Designing a nanobody against an HTH cro/C1-type protein from Gemella

Our target is an HTH cro/C1-type domain-containing protein from Gemella: MAPRNKHAKLQKRITDVCKANINFAILMGMSNVTLVKKLKDDGIWTTEEINKACKILQIPISEIPSYFF

Our starting binder is this nanobody, numbered sequentially along its chain: QVQLQQSGGGLVQAGGSLRLSCAASGRTSRIYSMGWFRQAPGKEREFVGGIHLSVDFATYADSVRGRFTISRDDAKATVYLQMNSLKPEDTAVYYCATSFNRVLPFDASDYDIWGQGTQVTVSS

The two are predicted to dock like this:
């Protein structure tokens, strides 16, 4: 039943690298509320946001689809 | 206003270590992040690593990850770059920089104040 969270892998990476959503939100320059919305299944990420997130979270370009889509 | 004074650097054999220092003075309460960049002759400055001071989070370019470490001494308003396992391709002028933005920038154009630079030369 539970819908698949397409950002579950991204959420785990945020926790592993930054320890908490609030830390990642600060590094990205967004509010925690905004980050929570982006982590939902219908969350929208710009190419600029994805690029910055990948540098912070050490995600290779080839793996972007598995984390954000 | 904020000033950055760099120290450290020099000539070292491959496999060796150096520690660079970047001491901030002036209105240091405006500093949210410190970045390290390097520039080899004929190349653009490239990001080496950076630290966000309030999050206490550091990240590094892939080429130096695992070999370079950023640390800080808040009492001295100083950030350090510990460079281990140095390679000839690490030879460059190293710069520290700070940004008044509340984020951790990766592009040199997003940094406001720059240190004077220090030469690091790694011989084989």
């Amino acid at each position: 039943m539970a819908p698949r969270n397409k950002h579950a892998k991204l959420q785990k990476r945020i926790t592993d690298v930054c320890k908490a959503n609030i830390n990642f939100a600060i590094l990205m320059g967004m509010s925690n509320v905004t980050l929570v919305k982006k982590l939902k299944d219908d969350g929208i990420w710009t190419t600029e946001e994805i690029n910055k997130a990948c540098k912070i979270l050490q995600i290779p370009i080839s793996e972007i689809p598995s984390y954000f889509f | 206003q904020v000033q950055l004074q760099q120290s450290g650097g020099g000539l070292v054999q491959a496999g060796g270590s150096l520690r660079l220092s970047c001491a901030a003075s002036g209105r240091t309460s405006r500093i949210y992040s410190m970045g390290w960049f390097r520039q080899a002759p004929g190349k653009e400055r490239e990001f080496v690593g950076g630290i966000h001071l309030s999050v206490d989070f550091a990240t590094y370019a892939d080429s130096v990850r695992g070999r370079f470490t950023i640390s800080r001494d808040d009492a001295k308003a100083t950030v350090y770059l510990q460079m281990n396992s140095l390679k000839p391709e690490d030879t460059a002028v190293y710069y520290c920089a700070t940004s008044f933005n509340r984020v951790l920038p990766f592009d040199a154009s997003d940094y406001d104040i720059w240190g004077q630079g220090t030469q690091v030369t790694v011989s084989s």

Every structure here, and every gain, loss or tie, is a computed estimate rather than a measurement.

Trial 1. Introduce arginine 102 to proline and valine 103 to proline, both in the binder's CDR3, and what you get is a predicted decline in binding. In the starting design, Arg102 only grazes the target's Ile26, while Val103 rests against the target's Leu27. With the prolines in, the variant has no reliable placement on the target. Proline restricts the backbone and has no amide hydrogen to donate, so two in a row may distort the loop, though we cannot blame either one separately. The starting design remains the running best.

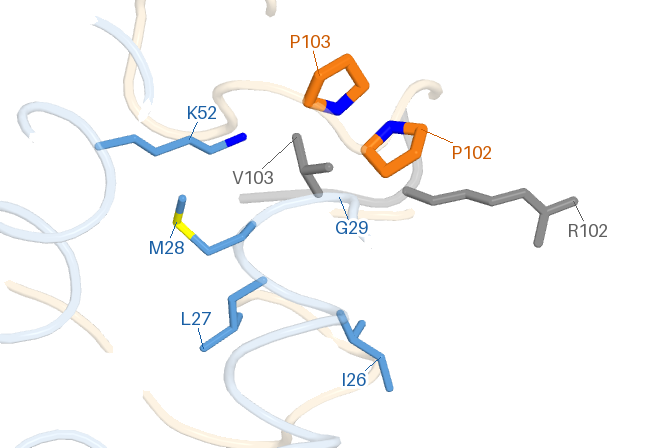
Arginine 102 and valine 103 to proline, overlaid on the earlier pose near the target's Ile26, Leu27 and Gly29, with old side chains in gray, new ones in orange and target residues in blue. Here and below, any dashes link polar atoms that lie close in one sampled model; a bond that most other predictions lack is treated as absent in the text.

Trial 2. We check arginine 102 to glycine in silico, and it looks like a wash. Glycine brushes the target's Ile26 just as arginine does. We have removed a long, charged side chain with little predicted effect, which suggests that it contributes little at this interface. The swap is not carried forward.

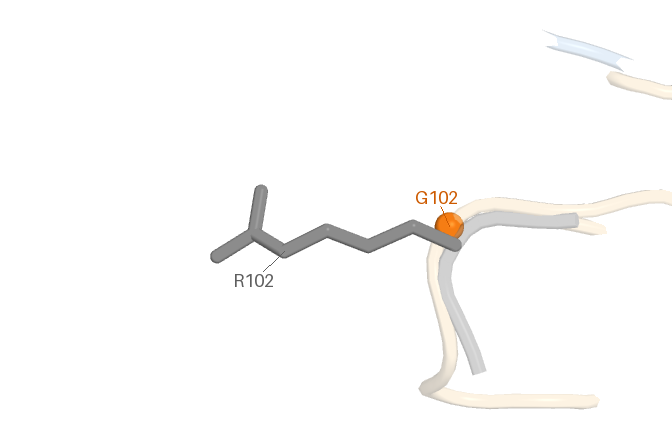
Arginine 102 to glycine, with no target residue near enough to draw.

Trial 3. The predicted binding outcome for leucine 104 to isoleucine, with the running best as the point of comparison, is a loss. Leu104, also in CDR3, makes only glancing contact with the target's Leu27 and Lys52, and with isoleucine the complex can no longer be modelled with confidence. These side chains are isomers, but isoleucine branches right beside the backbone. Shape may therefore matter here, beyond simply being hydrophobic. Leucine stays.

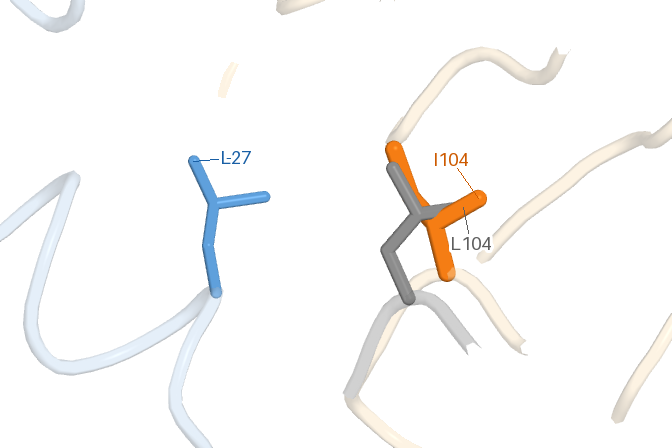
Leucine 104 to isoleucine, beside the target's Leu27.

Trial 4. In terms of binding the target, leucine 104 to methionine is predicted to make the binder superior to the running best. Where leucine only skims the surface, Met104 settles against the target's Leu27, and the two residues form a hydrogen bond between their backbones. Next door, the binder's Val103 gains contact with Gly29, in a target loop. Any side chain could in principle accompany a backbone bond, so the likely explanation is indirect: flexible, unbranched methionine lets this stretch of CDR3 sit closer. This variant becomes the running best.

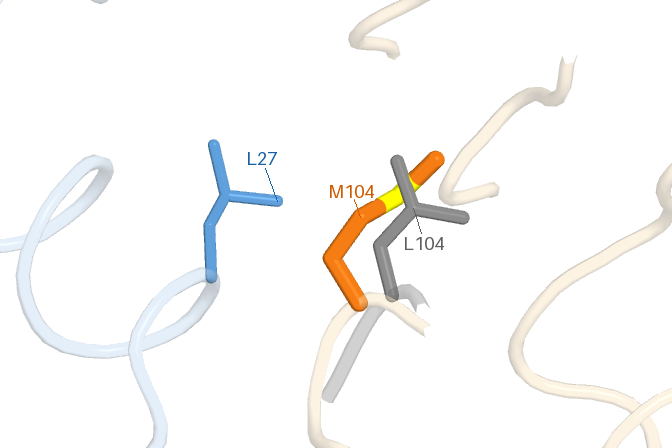
Leucine 104 to methionine, beside the target's Leu27.

Trial 5. The variant with histidine 52 to leucine and alanine 58 to lysine, both in CDR2, looks like a far worse binder than the running best in the prediction. Before the swaps, the binder's His52 leans on the target's Leu27, and its Ala58 has no lasting contact. Afterwards, no dependable pose emerges. It is tempting to blame the loss of the histidine ring, but the new lysine could also unsettle the loop, and this pair cannot tell us which matters. We keep neither.

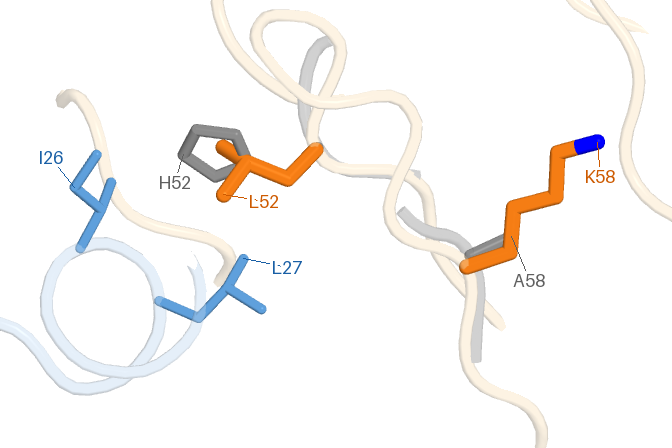
Histidine 52 to leucine and alanine 58 to lysine, overlaid on the earlier pose with the target's Ile26 and Leu27.

Trial 6. Swapping aspartate 56 to asparagine yields a binder that, compared to the running best, is expected to grip the target about as firmly. This CDR2 position makes no consistent contact with the target in either form. The swap removes a negative charge while preserving the shape, so that charge appears to matter little. The running best is unchanged.

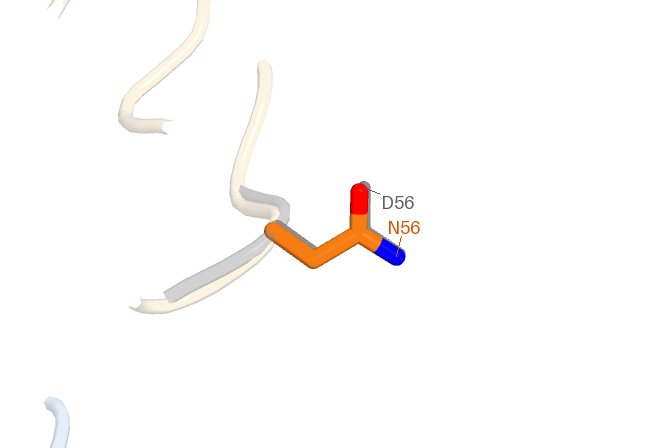
Aspartate 56 to asparagine, with no target residue within drawing range.

Trial 7. Introduce phenylalanine 106 to methionine, in CDR3, and what you get is a steep decline in predicted binding. Phe106 lies against Lys55 and Ile56 in a target helix, and the methionine variant finds no convincing position on the target. A flat, rigid ring offers a broad surface to an isoleucine and to the hydrocarbon stem of a lysine. A flexible chain probably cannot replace that surface, even though the same amino acid helps at position 104. Phenylalanine stays.

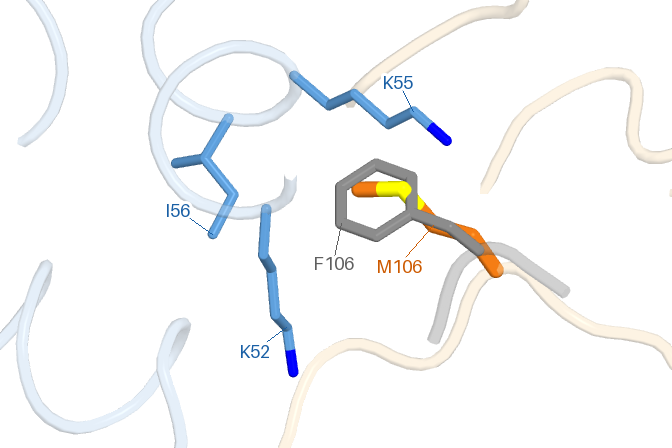
Phenylalanine 106 to methionine, with the target's Lys52, Lys55 and Ile56.

Trial 8. We check methionine 104 to valine together with phenylalanine 106 to tryptophan in silico, and it looks like a major downgrade. These swaps disturb both Met104, with its packing and backbone bond to the target's Leu27, and Phe106, with its hold on the target's Lys55 and Ile56. The resulting pose is too uncertain for us to read new contacts. One side chain shrinks while the other grows, and this trial alone cannot divide the damage between them. Both swaps are dropped.

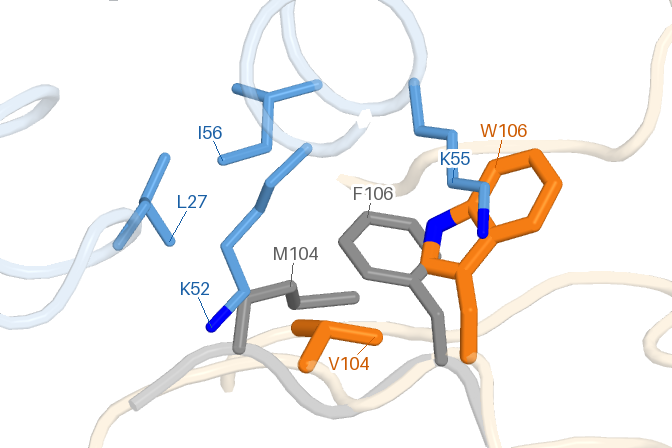
Methionine 104 to valine and phenylalanine 106 to tryptophan, overlaid on the earlier pose with the target's Leu27, Lys52, Lys55 and Ile56.

Trial 9. The computed binding outcome for valine 103 to asparagine, set against the running best, is a gain. By now Val103 sits against the target's Gly29 and Lys52. Asparagine preserves the Gly29 contact and makes a hydrogen bond to Lys52. A small polar side chain plausibly suits a spot between a loop glycine and a charged lysine, although shedding valine's branch next to the backbone may also help. Asn103 joins Met104 in the new running best.

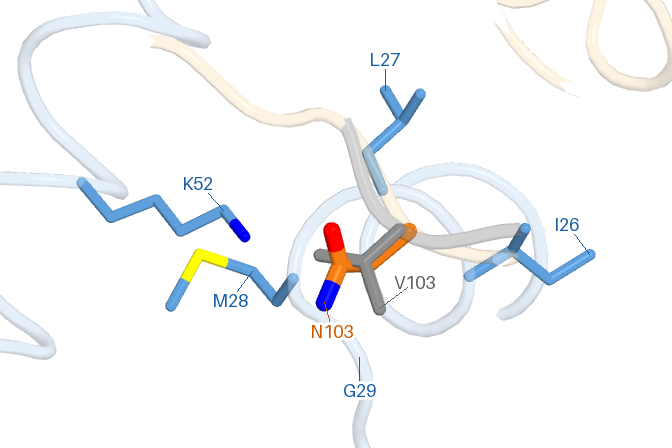
Valine 103 to asparagine, among the target's Ile26, Leu27, Met28, Gly29 and Lys52.

Trial 10. As far as binding the target goes, phenylalanine 57 to tyrosine is predicted to make the binder inferior to the running best. This CDR2 ring covers a hydrophobic patch formed by the target's Val17, Leu27 and Ile56. Tyrosine keeps those contacts and even adds a hydrogen bond to the backbone of Ile56. But look at the neighbors: the binder's Thr59 loses its hydrogen bond to the backbone of the target's Lys55, and Phe106 loses its contact with the target's Lys52. Accommodating the hydroxyl seems to shift the fit, at a cost the new bond does not repay. We keep Phe57.

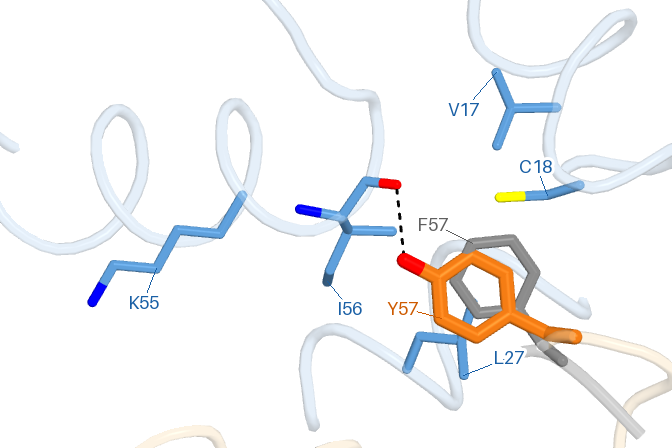
Phenylalanine 57 to tyrosine, with the target's Val17, Cys18, Leu27, Lys55 and Ile56.

Trial 11. The phenylalanine 106 to leucine variant looks, by computation, like a worse binder than the running best. Phenylalanine spans the target's Lys52, Lys55 and Ile56, whereas leucine reaches the lysines but gives up Ile56. The hydrogen bond from the binder's Asn103 to Lys52 also disappears. As with methionine, a nonaromatic side chain seems unable to cover this stretch of helix, although the penalty is less severe. The swap is set aside.

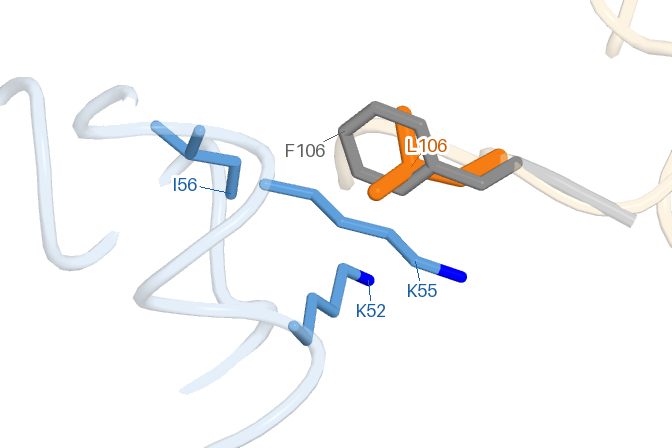
Phenylalanine 106 to leucine, with the target's Lys52, Lys55 and Ile56.

Trial 12. Swapping asparagine 103 to isoleucine yields a binder that, compared to the running best, is predicted to grip the target far less firmly. Isoleucine still meets the target's Gly29, but its side chain cannot hydrogen bond to the target's Lys52. The binder's Met104 also loses a backbone hydrogen bond to that lysine. A bulky, branched hydrophobic group at 103 may keep Lys52 from approaching the loop, so the damage would extend beyond the swapped residue. Asn103 stays.

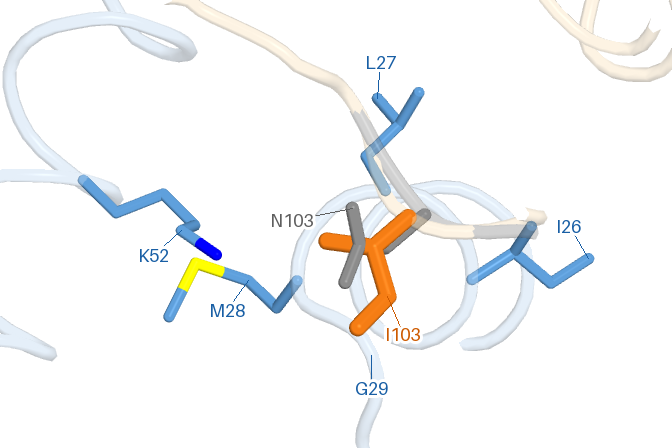
Asparagine 103 to isoleucine, among the target's Ile26, Leu27, Met28, Gly29 and Lys52.

Trial 13. Introduce phenylalanine 57 to tyrosine along with threonine 59 to valine, and what you get is essentially no shift in predicted binding. Tyr57 again covers the target's Val17, Leu27 and Ile56 and bonds to the Ile56 backbone. Val59, also in CDR2, lacks threonine's hydroxyl, so the bond to the target's Lys55 backbone gives way to faint contact with Lys55, Ile56 and Gln58. Since tyrosine alone is a loss against this same running best, valine seems to compensate. Perhaps, once tyrosine has disrupted the threonine's bond, a nonpolar group fits better than an unpaired hydroxyl. Neither swap is carried forward.

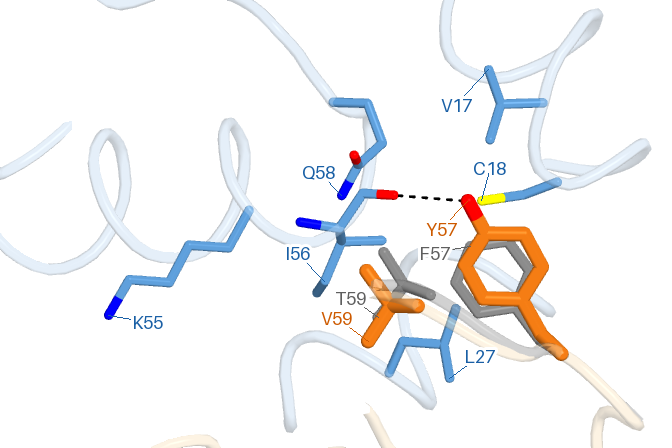
Phenylalanine 57 to tyrosine and threonine 59 to valine, with the target's Val17, Leu27, Lys55, Ile56 and Gln58.

Trial 14. We check phenylalanine 106 to tryptophan on its own in silico, and it looks like a large downgrade. The bigger ring keeps contact with the target's Lys55 and Ile56 but loses Lys52. The hydrogen bonds from the binder's Asn103 and the Met104 backbone to Lys52 go too, as does the one from Thr59 to the Lys55 backbone. Tryptophan probably takes up too much room and displaces its neighbors, so being aromatic is not enough. It could also account for the loss in trial 8, without clearing the valine there. Phe106 remains.

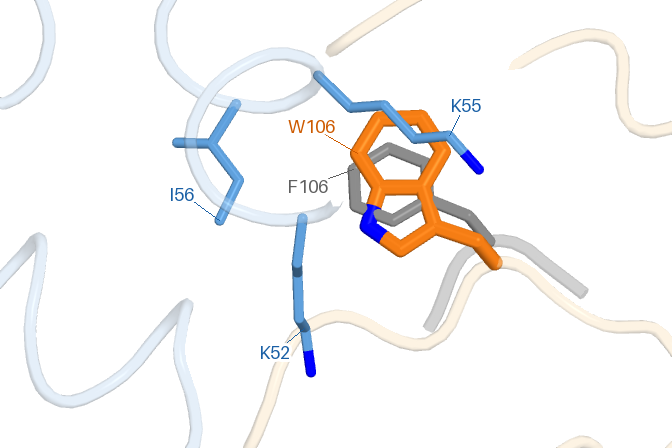
Phenylalanine 106 to tryptophan, with the target's Lys52, Lys55 and Ile56.

Trial 15. The predicted binding outcome for arginine 102 to lysine, relative to the running best, is a wash. Lysine keeps the positive charge and the same marginal contact with the target's Ile26. Together with the glycine result, this suggests that the target is largely indifferent to the side chain at 102. We stay with arginine.

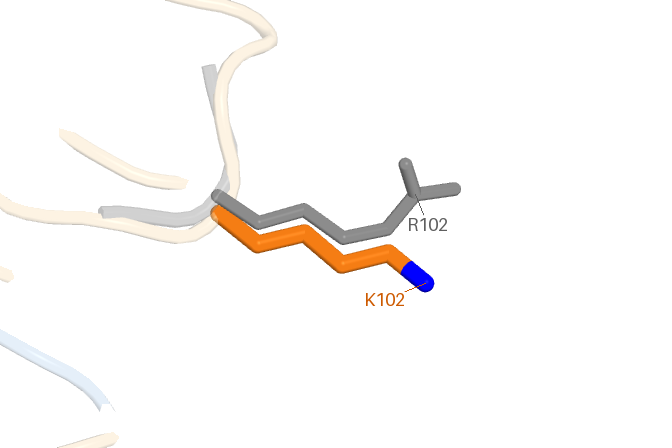
Arginine 102 to lysine, with no target residue close enough to show.

Trial 16. In terms of binding the target, asparagine 103 to alanine with proline 105 to glutamine is predicted to make the binder superior to the running best. Ala103 gives up the hydrogen bond to the target's Lys52 and only lightly touches that residue and the stretch from Ile26 to Gly29. Gln105 grazes Lys52, where proline has no regular contact. These contacts do not explain the gain. A smaller residue at 103 or a freer backbone at 105 might let CDR3 settle, but we cannot credit either alone. We do learn that the asparagine's bond is dispensable in this setting. Both swaps enter the running best.

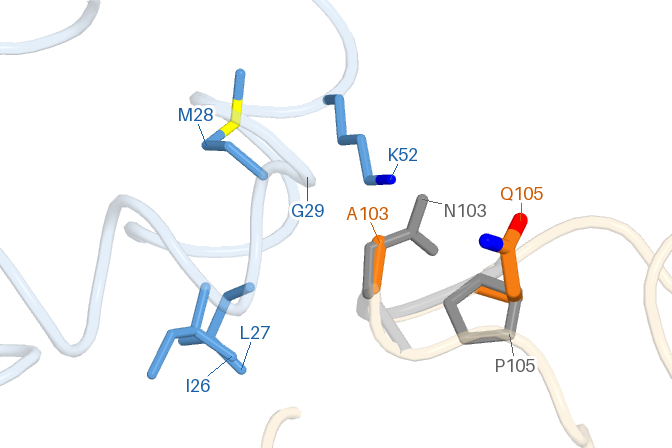
Asparagine 103 to alanine and proline 105 to glutamine, with the target's Ile26, Leu27, Met28, Gly29 and Lys52.

Trial 17. The variant with phenylalanine 57 to valine and methionine 104 to valine looks, in the prediction, like a worse binder than the running best. Val57 holds on to the target's Val17 and Leu27 and picks up Cys18, but loses Ile56. Val104 retains the backbone bonds to the target's Leu27 and Lys52, still rests on Leu27, and adds Ile56. Elsewhere, the binder's Thr59 trades its bond to the Lys55 backbone for contact with Ile56, and Phe106 loses Lys52. The smaller side chains may fill the hydrophobic patch less well, though we cannot apportion the loss. Notice that the backbone bonds at 104 do not require methionine. Neither swap is kept.

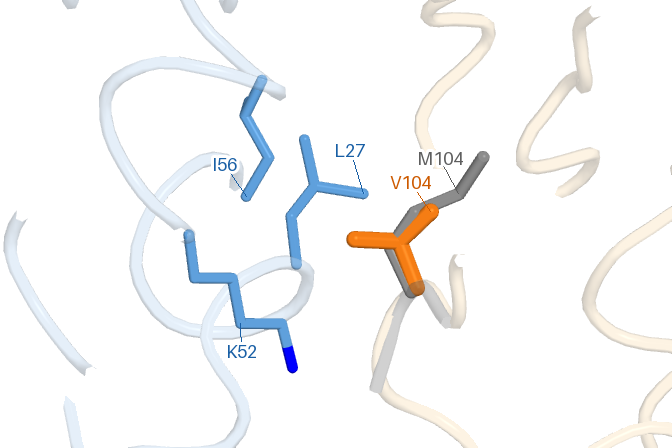
Methionine 104 to valine, with the target's Leu27, Lys52 and Ile56.

The best design overall is therefore the one from trial 16, which is predicted to bind far better than the start and has a confidently modelled interface. Its net swaps all lie in CDR3: valine 103 to alanine, leucine 104 to methionine and proline 105 to glutamine.

Here is its sequence: QVQLQQSGGGLVQAGGSLRLSCAASGRTSRIYSMGWFRQAPGKEREFVGGIHLSVDFATYADSVRGRFTISRDDAKATVYLQMNSLKPEDTAVYYCATSFNRAMQFDASDYDIWGQGTQVTVSS

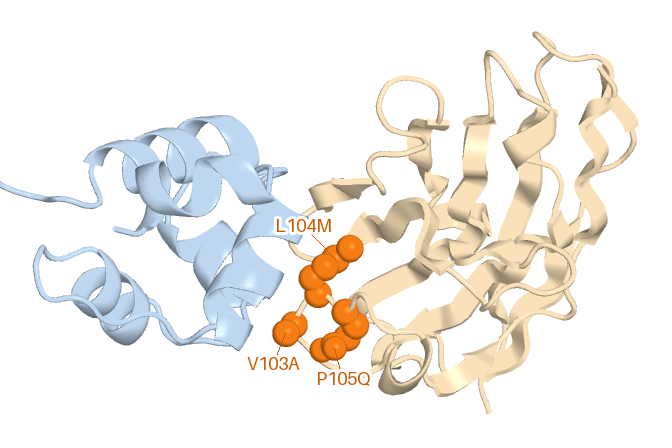
The whole final complex, with the target in pale blue, the binder in pale orange and the side chains that differ from the start as orange spheres.

So what does this target want from a binder? The predictions favor covering its largely helical, hydrophobic patch around Leu27 and Ile56, with hydrogen bonds along the edge. In CDR2, phenylalanine at 57 spans the target's Val17, Leu27 and Ile56. The binder's His52 also rests on Leu27, and its Val55 on Asn23, Ile26 and Leu27. Thr59 bonds to the target's Lys55 backbone, and the framework's Arg65 bonds to and lies against the target's Gln58. His52 is never swapped alone, and Val55 and Arg65 are never swapped at all, so their case rests on modelled contacts.

In CDR3, the predictions favor methionine at 104, lying on the target's Leu27 with its backbone bonded to Leu27 and Lys52. At 106 they favor phenylalanine, whose ring seems the right size for the target's Lys52, Lys55 and Ile56. Position 103 does best with something small, either asparagine or, paired with Gln105, alanine. The binder's positions 56 and 102 tolerate the single swaps tried.

The predictions argue against isoleucine at 103 or 104, paired prolines at 102 and 103, methionine, leucine or tryptophan at 106, and tyrosine at 57 while Thr59 is in place. Above all, they favor preserving the surrounding contacts with the target's Lys52 and Lys55, because a swap can add a hydrogen bond of its own and still cost more among its neighbors.